Interviewer: The target is a MaoC-like domain-containing protein from Gemmataceae.

Target sequence: MSDETLDFEELDIGREWVSGERVVLADDVGAFADLTGDRNPVHLDPEFARTTPFRRCIAHGLLGLGLAGGLVWDALPVRPVALLGLREWNFRAPIFLGDVIRTRVTVQEKELQGRGRRGVVAWRVEILSQDGRVVQEGVMTMLIPTARRVANGQTTADAA

Starting binder: SSEEERRRKFEALAEKTRRDLEAAAKSPNPKEEAMKVFRNFVKEFREIAGPGEATEEEEEAIDSLREQLMAIVKEAEERARQ

Here is the predicted structure of the unmutated complex.
Amino acid sequence: MSDETLDFEELDIGREWVSGERVVLADDVGAFADLTGDRNPVHLDPEFARTTPFRRCIAHGLLGLGLAGGLVWDALPVRPVALLGLREWNFRAPIFLGDVIRTRVTVQEKELQGRGRRGVVAWRVEILSQDGRVVQEGVMTMLIPTARRVANGQTTADAA
Amino acid sequence: SSEEERRRKFEALAEKTRRDLEAAAKSPNPKEEAMKVFRNFVKEFREIAGPGEATEEEEEAIDSLREQLMAIVKEAEERARQ
Repeated sequence: MSDETLDFEELDIGREWVSGERVVLADDVGAFADLTGDRNPVHLDPEFARTTPFRRCIAHGLLGLGLAGGLVWDALPVRPVALLGLREWNFRAPIFLGDVIRTRVTVQEKELQGRGRRGVVAWRVEILSQDGRVVQEGVMTMLIPTARRVANGQTTADAA
Repeated sequence: SSEEERRRKFEALAEKTRRDLEAAAKSPNPKEEAMKVFRNFVKEFREIAGPGEATEEEEEAIDSLREQLMAIVKEAEERARQ
């Protein structure tokens, strides 16, 4: 029996999923700094961080977004083809090292494009800390398989 | 005083949490159990502290608990890869 993965047509507006939890490790921040070159001491140096309004090291904002991408992927009952865009992403609060995060993902909008060949879903994504506070949020748009798209490669002209 | 009561309750909670994290580290599912312990800590801390900010002493203890949690999770993830 195949995995019960939903397609575009099965997604209902307003339905939500919640990911598992992830502890944000110092090693994650170090690896992100190495990969991207963003070595701002507010992320890496506890003594420097104490001089900032945060008082402690914080994860890169973009690391939080990247972790959300992975958590969203694990939470969704779909197999997205591609991430198409981000809209209005907000960094509402810092993520401290040792924080436990998870995502809440809600179907906000859905649209058939390209004469029905493309299923585009806009997901409301919220990153929650261990106390339920939203630390980041915004919209991820994704290409989701449609029933017509997966049927042996055939495309119908009736999408017009 | 209410400040002394808060400090006493917090100290008891922090010590209990430290012990529970130690036990979680030795459990069959250290990562999952440690995260549950930490969630409970956050919930109970909010009941003690109310809507206000943590004191400096509380923040230092919370950071120590975060460090303990990170160590447990790191060790658990390393063992899962072997």

Designer: Every structure and binding outcome here is a prediction from modeled complexes, not a measurement.

Interviewer: Does E59M, in the binder's third helix, weaken binding?

Designer: No, it is predicted to strengthen it. The glutamate has no lasting contact with the target, whereas methionine lies against target R56, probably using the greasy stretch of that arginine's side chain. This variant becomes the template.

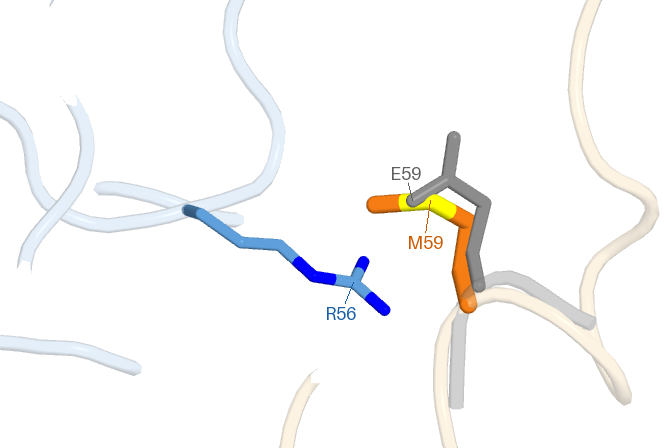
E59M beside target R56, with the old side chain gray, the new one orange and target residues blue, as in all close-ups. Dashes in these pictures mark polar contacts in a single prediction; some don't hold up in repeat predictions, and the text doesn't count them.

Interviewer: Is binding preserved, improved or reduced following R39G and R66A together?

Designer: Sharply reduced, with no reliable binding pose predicted. In the template, R39 in helix 2 forms a salt bridge with target E21, while R66 in helix 3 pairs with target D99 and rests on F96 and G98. Both swaps remove a charged partner, so neither can be blamed alone. The template stays.

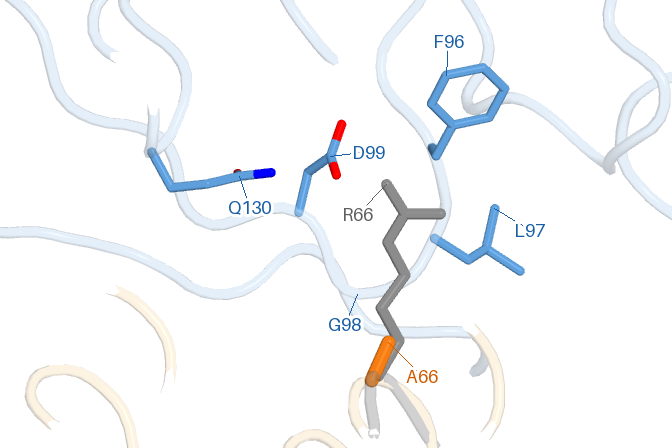
R66A, with the variant laid onto the earlier pose, near target F96, L97, G98, D99 and Q130.

Interviewer: Would you expect E56A to loosen the binder's hold?

Designer: Yes, greatly, and the prediction again settles on no trustworthy pose. Binder E56, in helix 3, pairs with R55 in a target loop. Alanine cannot, which suggests that this charge helps position the binder. We keep the glutamate.

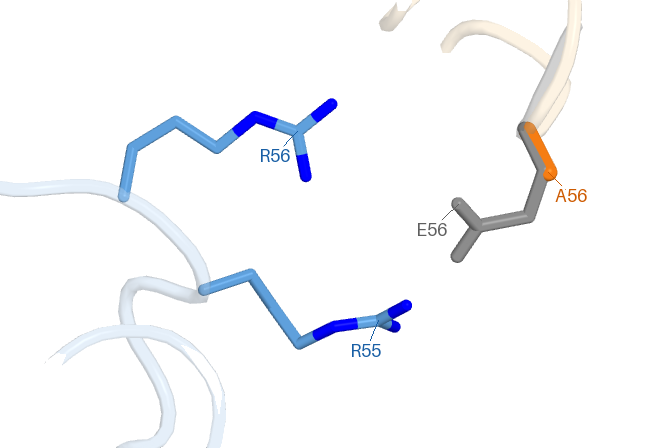
E56A, with the variant laid onto the earlier pose, near target R55 and R56.

Interviewer: Does F38I, in helix 2, weaken binding?

Designer: No, predicted binding is much stronger. The phenylalanine leans on target Q130, while the smaller isoleucine only grazes it, so the contacts don't explain the gain. I38 goes into the template.

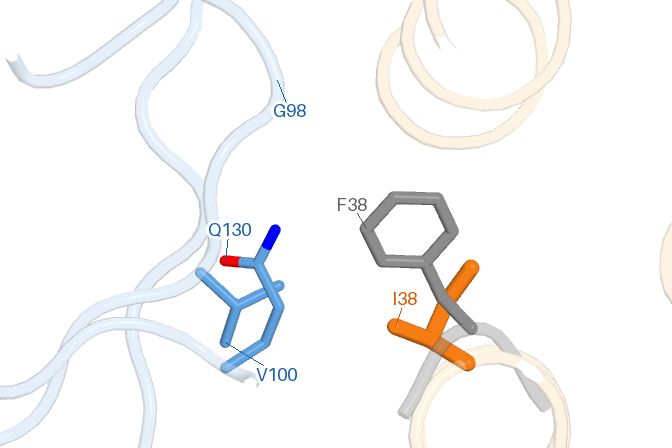
F38I near target G98, V100 and Q130.

Interviewer: And is binding preserved, improved or reduced with D63G?

Designer: Heavily reduced in the model. Binder D63 lies against target R56 and forms a salt bridge with it. Glycine offers neither contact and may also destabilize helix 3. The binder shifts, breaking R39's bridge to target E21 and forming one from K31 to target D27. The swap is dropped.

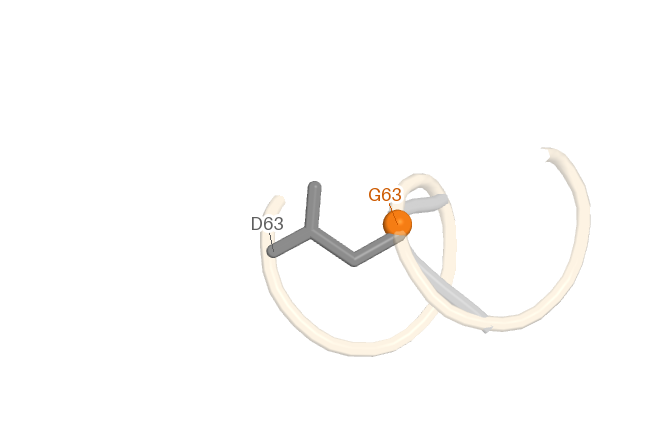
D63G, with the old binder laid onto the new pose and no target residue close enough to draw.

Interviewer: Would you expect E56K to loosen the hold?

Designer: Yes, it is predicted to loosen. In this template, binder E56 pairs with both target R55 and R56. Lysine brings a like charge and makes no stable contact, and the binder moves much as with D63G. Taken with E56A, this suggests the site wants an acid, so E56 remains.

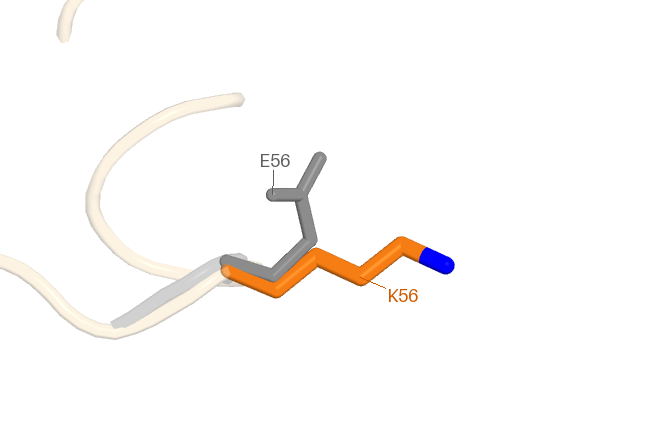
E56K, with the old binder laid onto the new pose and no target residue close enough to draw.

Interviewer: Does V42G, in helix 2, weaken binding?

Designer: No, the model has it strengthening. Valine sits against target Q130 and D131, which glycine hardly reaches. However, binder R46 gains a salt bridge with D131, and I38 meets target V100. Removing the side chain may let the helix settle closer. This is the new template.

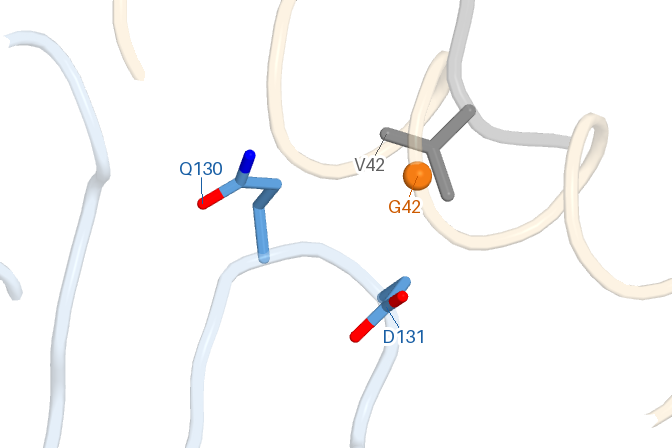
V42G beside target Q130 and D131.

Interviewer: Following G42A, is binding preserved, improved or reduced?

Designer: Greatly reduced, by prediction. Alanine touches target V100, but in a shifted pose where binder M35 loses target E21 and V23, and I38 loses Q130. Even a methyl group seems to disturb the fit that glycine allows, so G42 stays.

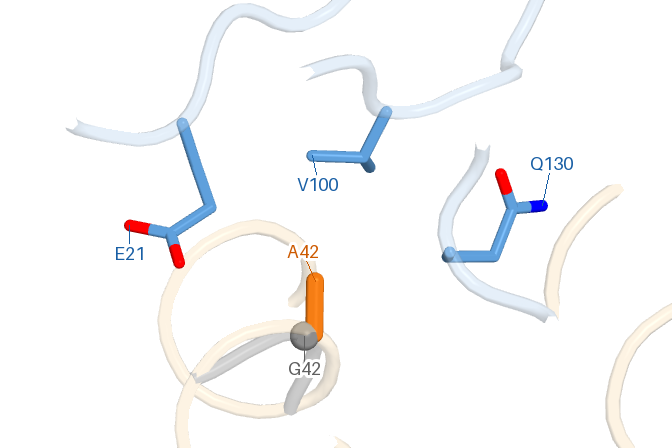
G42A, with the old binder laid onto the new pose, near target E21, V100 and Q130.

Interviewer: Would R46Y with E77P loosen the hold?

Designer: Yes, the computed hold is far looser. Tyrosine merely brushes target D131, giving up R46's salt bridge. Proline loses E77's faint contact with target L25 and could distort helix 3. Bridges from binder E53 to target R133 and binder K74 to target D27 also vanish. Either swap could be responsible, and neither is kept.

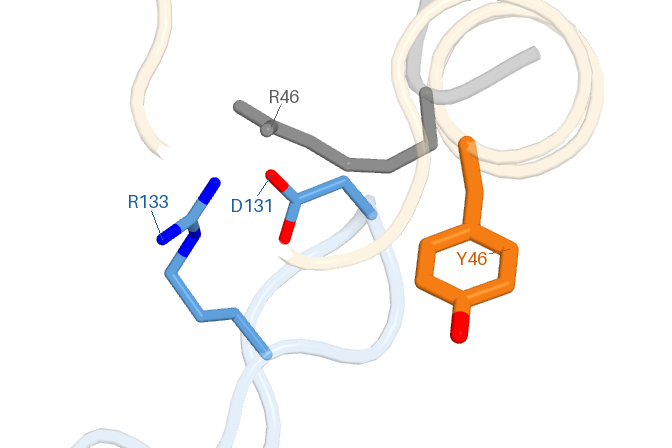
R46Y near target D131 and R133.

Interviewer: Does M70F, in helix 3, weaken binding?

Designer: Yes, it is predicted to. Both side chains cover target L25, L97 and G98, but with phenylalanine, binder M59, R66 and L69 lose their contacts with target F96, G98 and V23, respectively. Some new contacts form, yet the rigid ring probably fits less well than flexible methionine, which we retain.

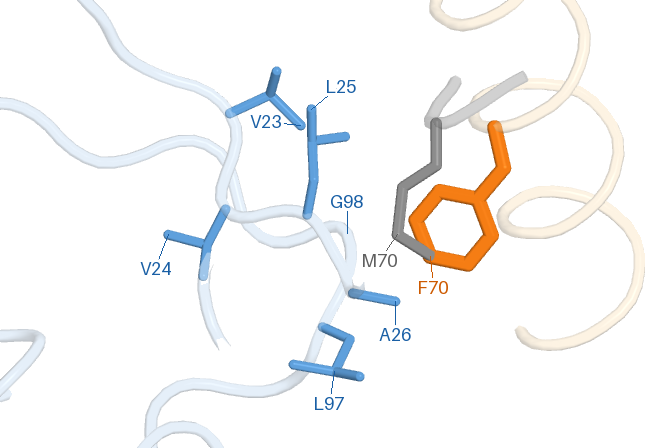
M70F among target V23, V24, L25, A26, L97 and G98.

Interviewer: Is binding preserved, improved or reduced following I38F and R39M?

Designer: Improved, the model says. The restored phenylalanine meets target V100 and Q130, as isoleucine does. R39 pairs with target E21 but sits near the like-charged R102. Methionine gives up that bridge, removes the repulsion and spreads across E21, V100, R102 and Q130. That may help, though the swaps aren't tested separately in this template. Both carry forward.

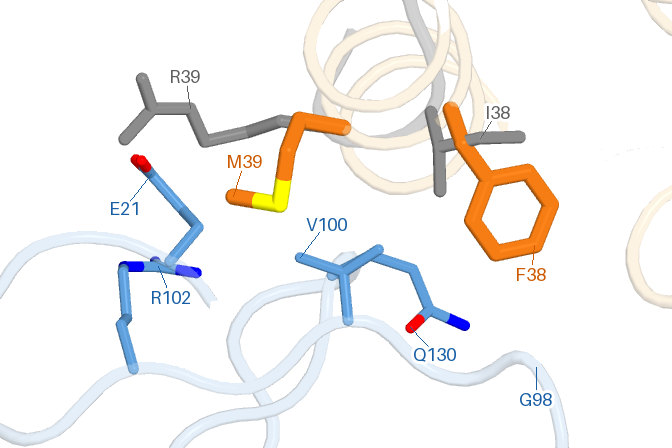
R39M and I38F near target E21, G98, V100, R102 and Q130.

Interviewer: Would you expect G42N to loosen the hold?

Designer: Yes, I'd expect it to loosen considerably. Asparagine presses on target Q130, but binder M39 loses target E21 and R102, and R46 no longer nestles against D131. As with valine and alanine, a side chain here appears to get in the way. The template keeps glycine.

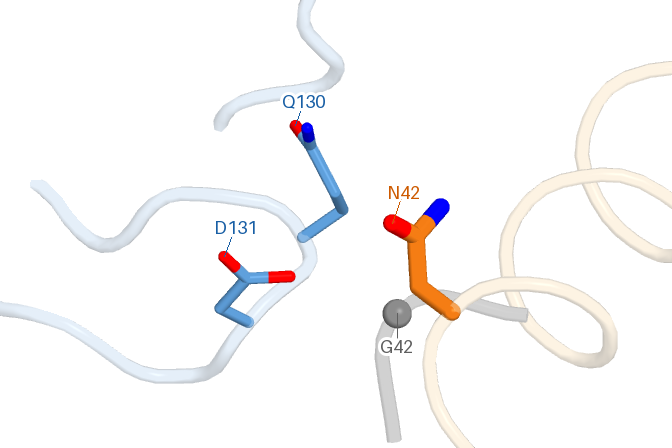
G42N beside target Q130 and D131.

Interviewer: Do R46H and E56W together weaken binding?

Designer: Yes, severely in the prediction. Histidine scarcely reaches target D131, and tryptophan finds no steady partner where binder E56 pairs with target R56. Binder E60 picks up that arginine, but E53 loses target R133. The two swaps each remove a salt bridge, and their effects can't be separated. Both are discarded.

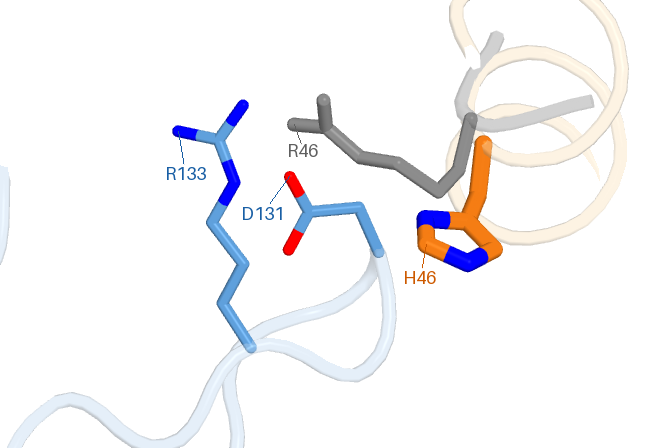
R46H near target D131 and R133.

Interviewer: With F38K, is binding preserved, improved or reduced?

Designer: Predicted binding is much reduced. Lysine still touches target V100 and adds a hydrogen bond to the backbone of G98, but loses Q130. That bond probably doesn't repay the cost of tucking a charge into a spot suited to phenylalanine or isoleucine. F38 stays.

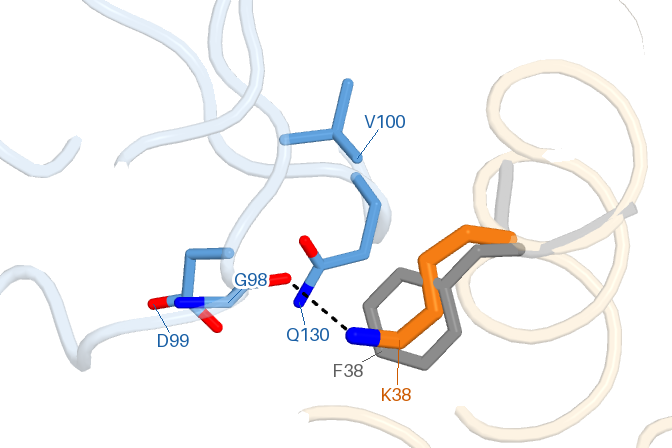
F38K near target G98, D99, V100 and Q130.

Interviewer: Would you expect M35I with L69V to loosen the hold?

Designer: No, the modeled hold tightens. In helix 2, isoleucine keeps methionine's contacts with target E21 and V23. In helix 3, valine keeps leucine's contact with V23. Shorter, branched side chains might fit this strand more snugly, but the unchanged partners don't explain the gain or single out either swap. Both are kept.

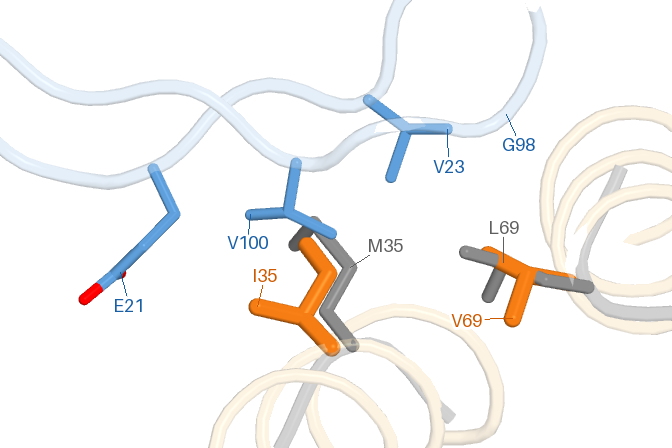
M35I and L69V near target E21, V23, G98 and V100.

Interviewer: Which design is best overall?

Designer: That last variant, which is predicted to bind far better than the starting binder. It carries M35I, R39M, V42G, E59M and L69V, with F38 back in place.

Final binder: SSEEERRRKFEALAEKTRRDLEAAAKSPNPKEEAIKVFMNFGKEFREIAGPGEATEEEMEAIDSLREQVMAIVKEAEERARQ

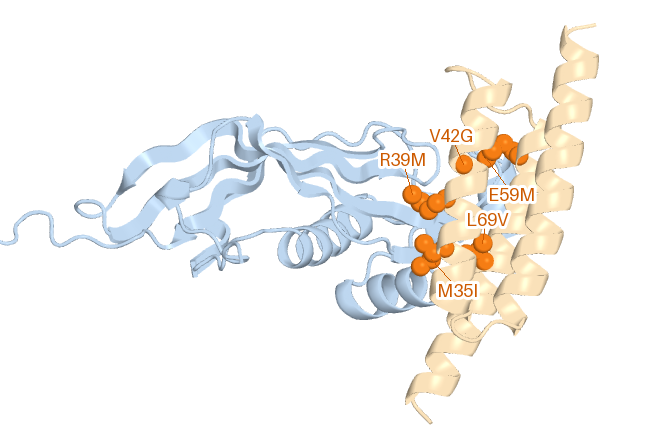
The whole final complex, with the target pale blue, the binder pale orange and side chains that differ from the start as orange spheres.

Interviewer: What does this target want from a binder?

Designer: The predictions favor a nonpolar center on helices 2 and 3. Binder I35, V69 and V73 cover target V23, and flexible M70 covers L25, L97 and G98. Position 38 takes phenylalanine or isoleucine beside target V100 and Q130, with methionine next door at 39, and M59 lies along target R56 and F96. Glycine at 42 seems to leave room for a close approach.

Around that center, they favor complementary charges: binder E56 and D63 facing target R56, E53 facing R133, R46 facing D131, and R66 facing D99. They argue against losing the acids at 56 or 63, lysine at 38, a phenylalanine ring at 70, and adding a side chain at 42. The case for keeping R46 and R66 is less direct, because each is replaced only alongside another swap.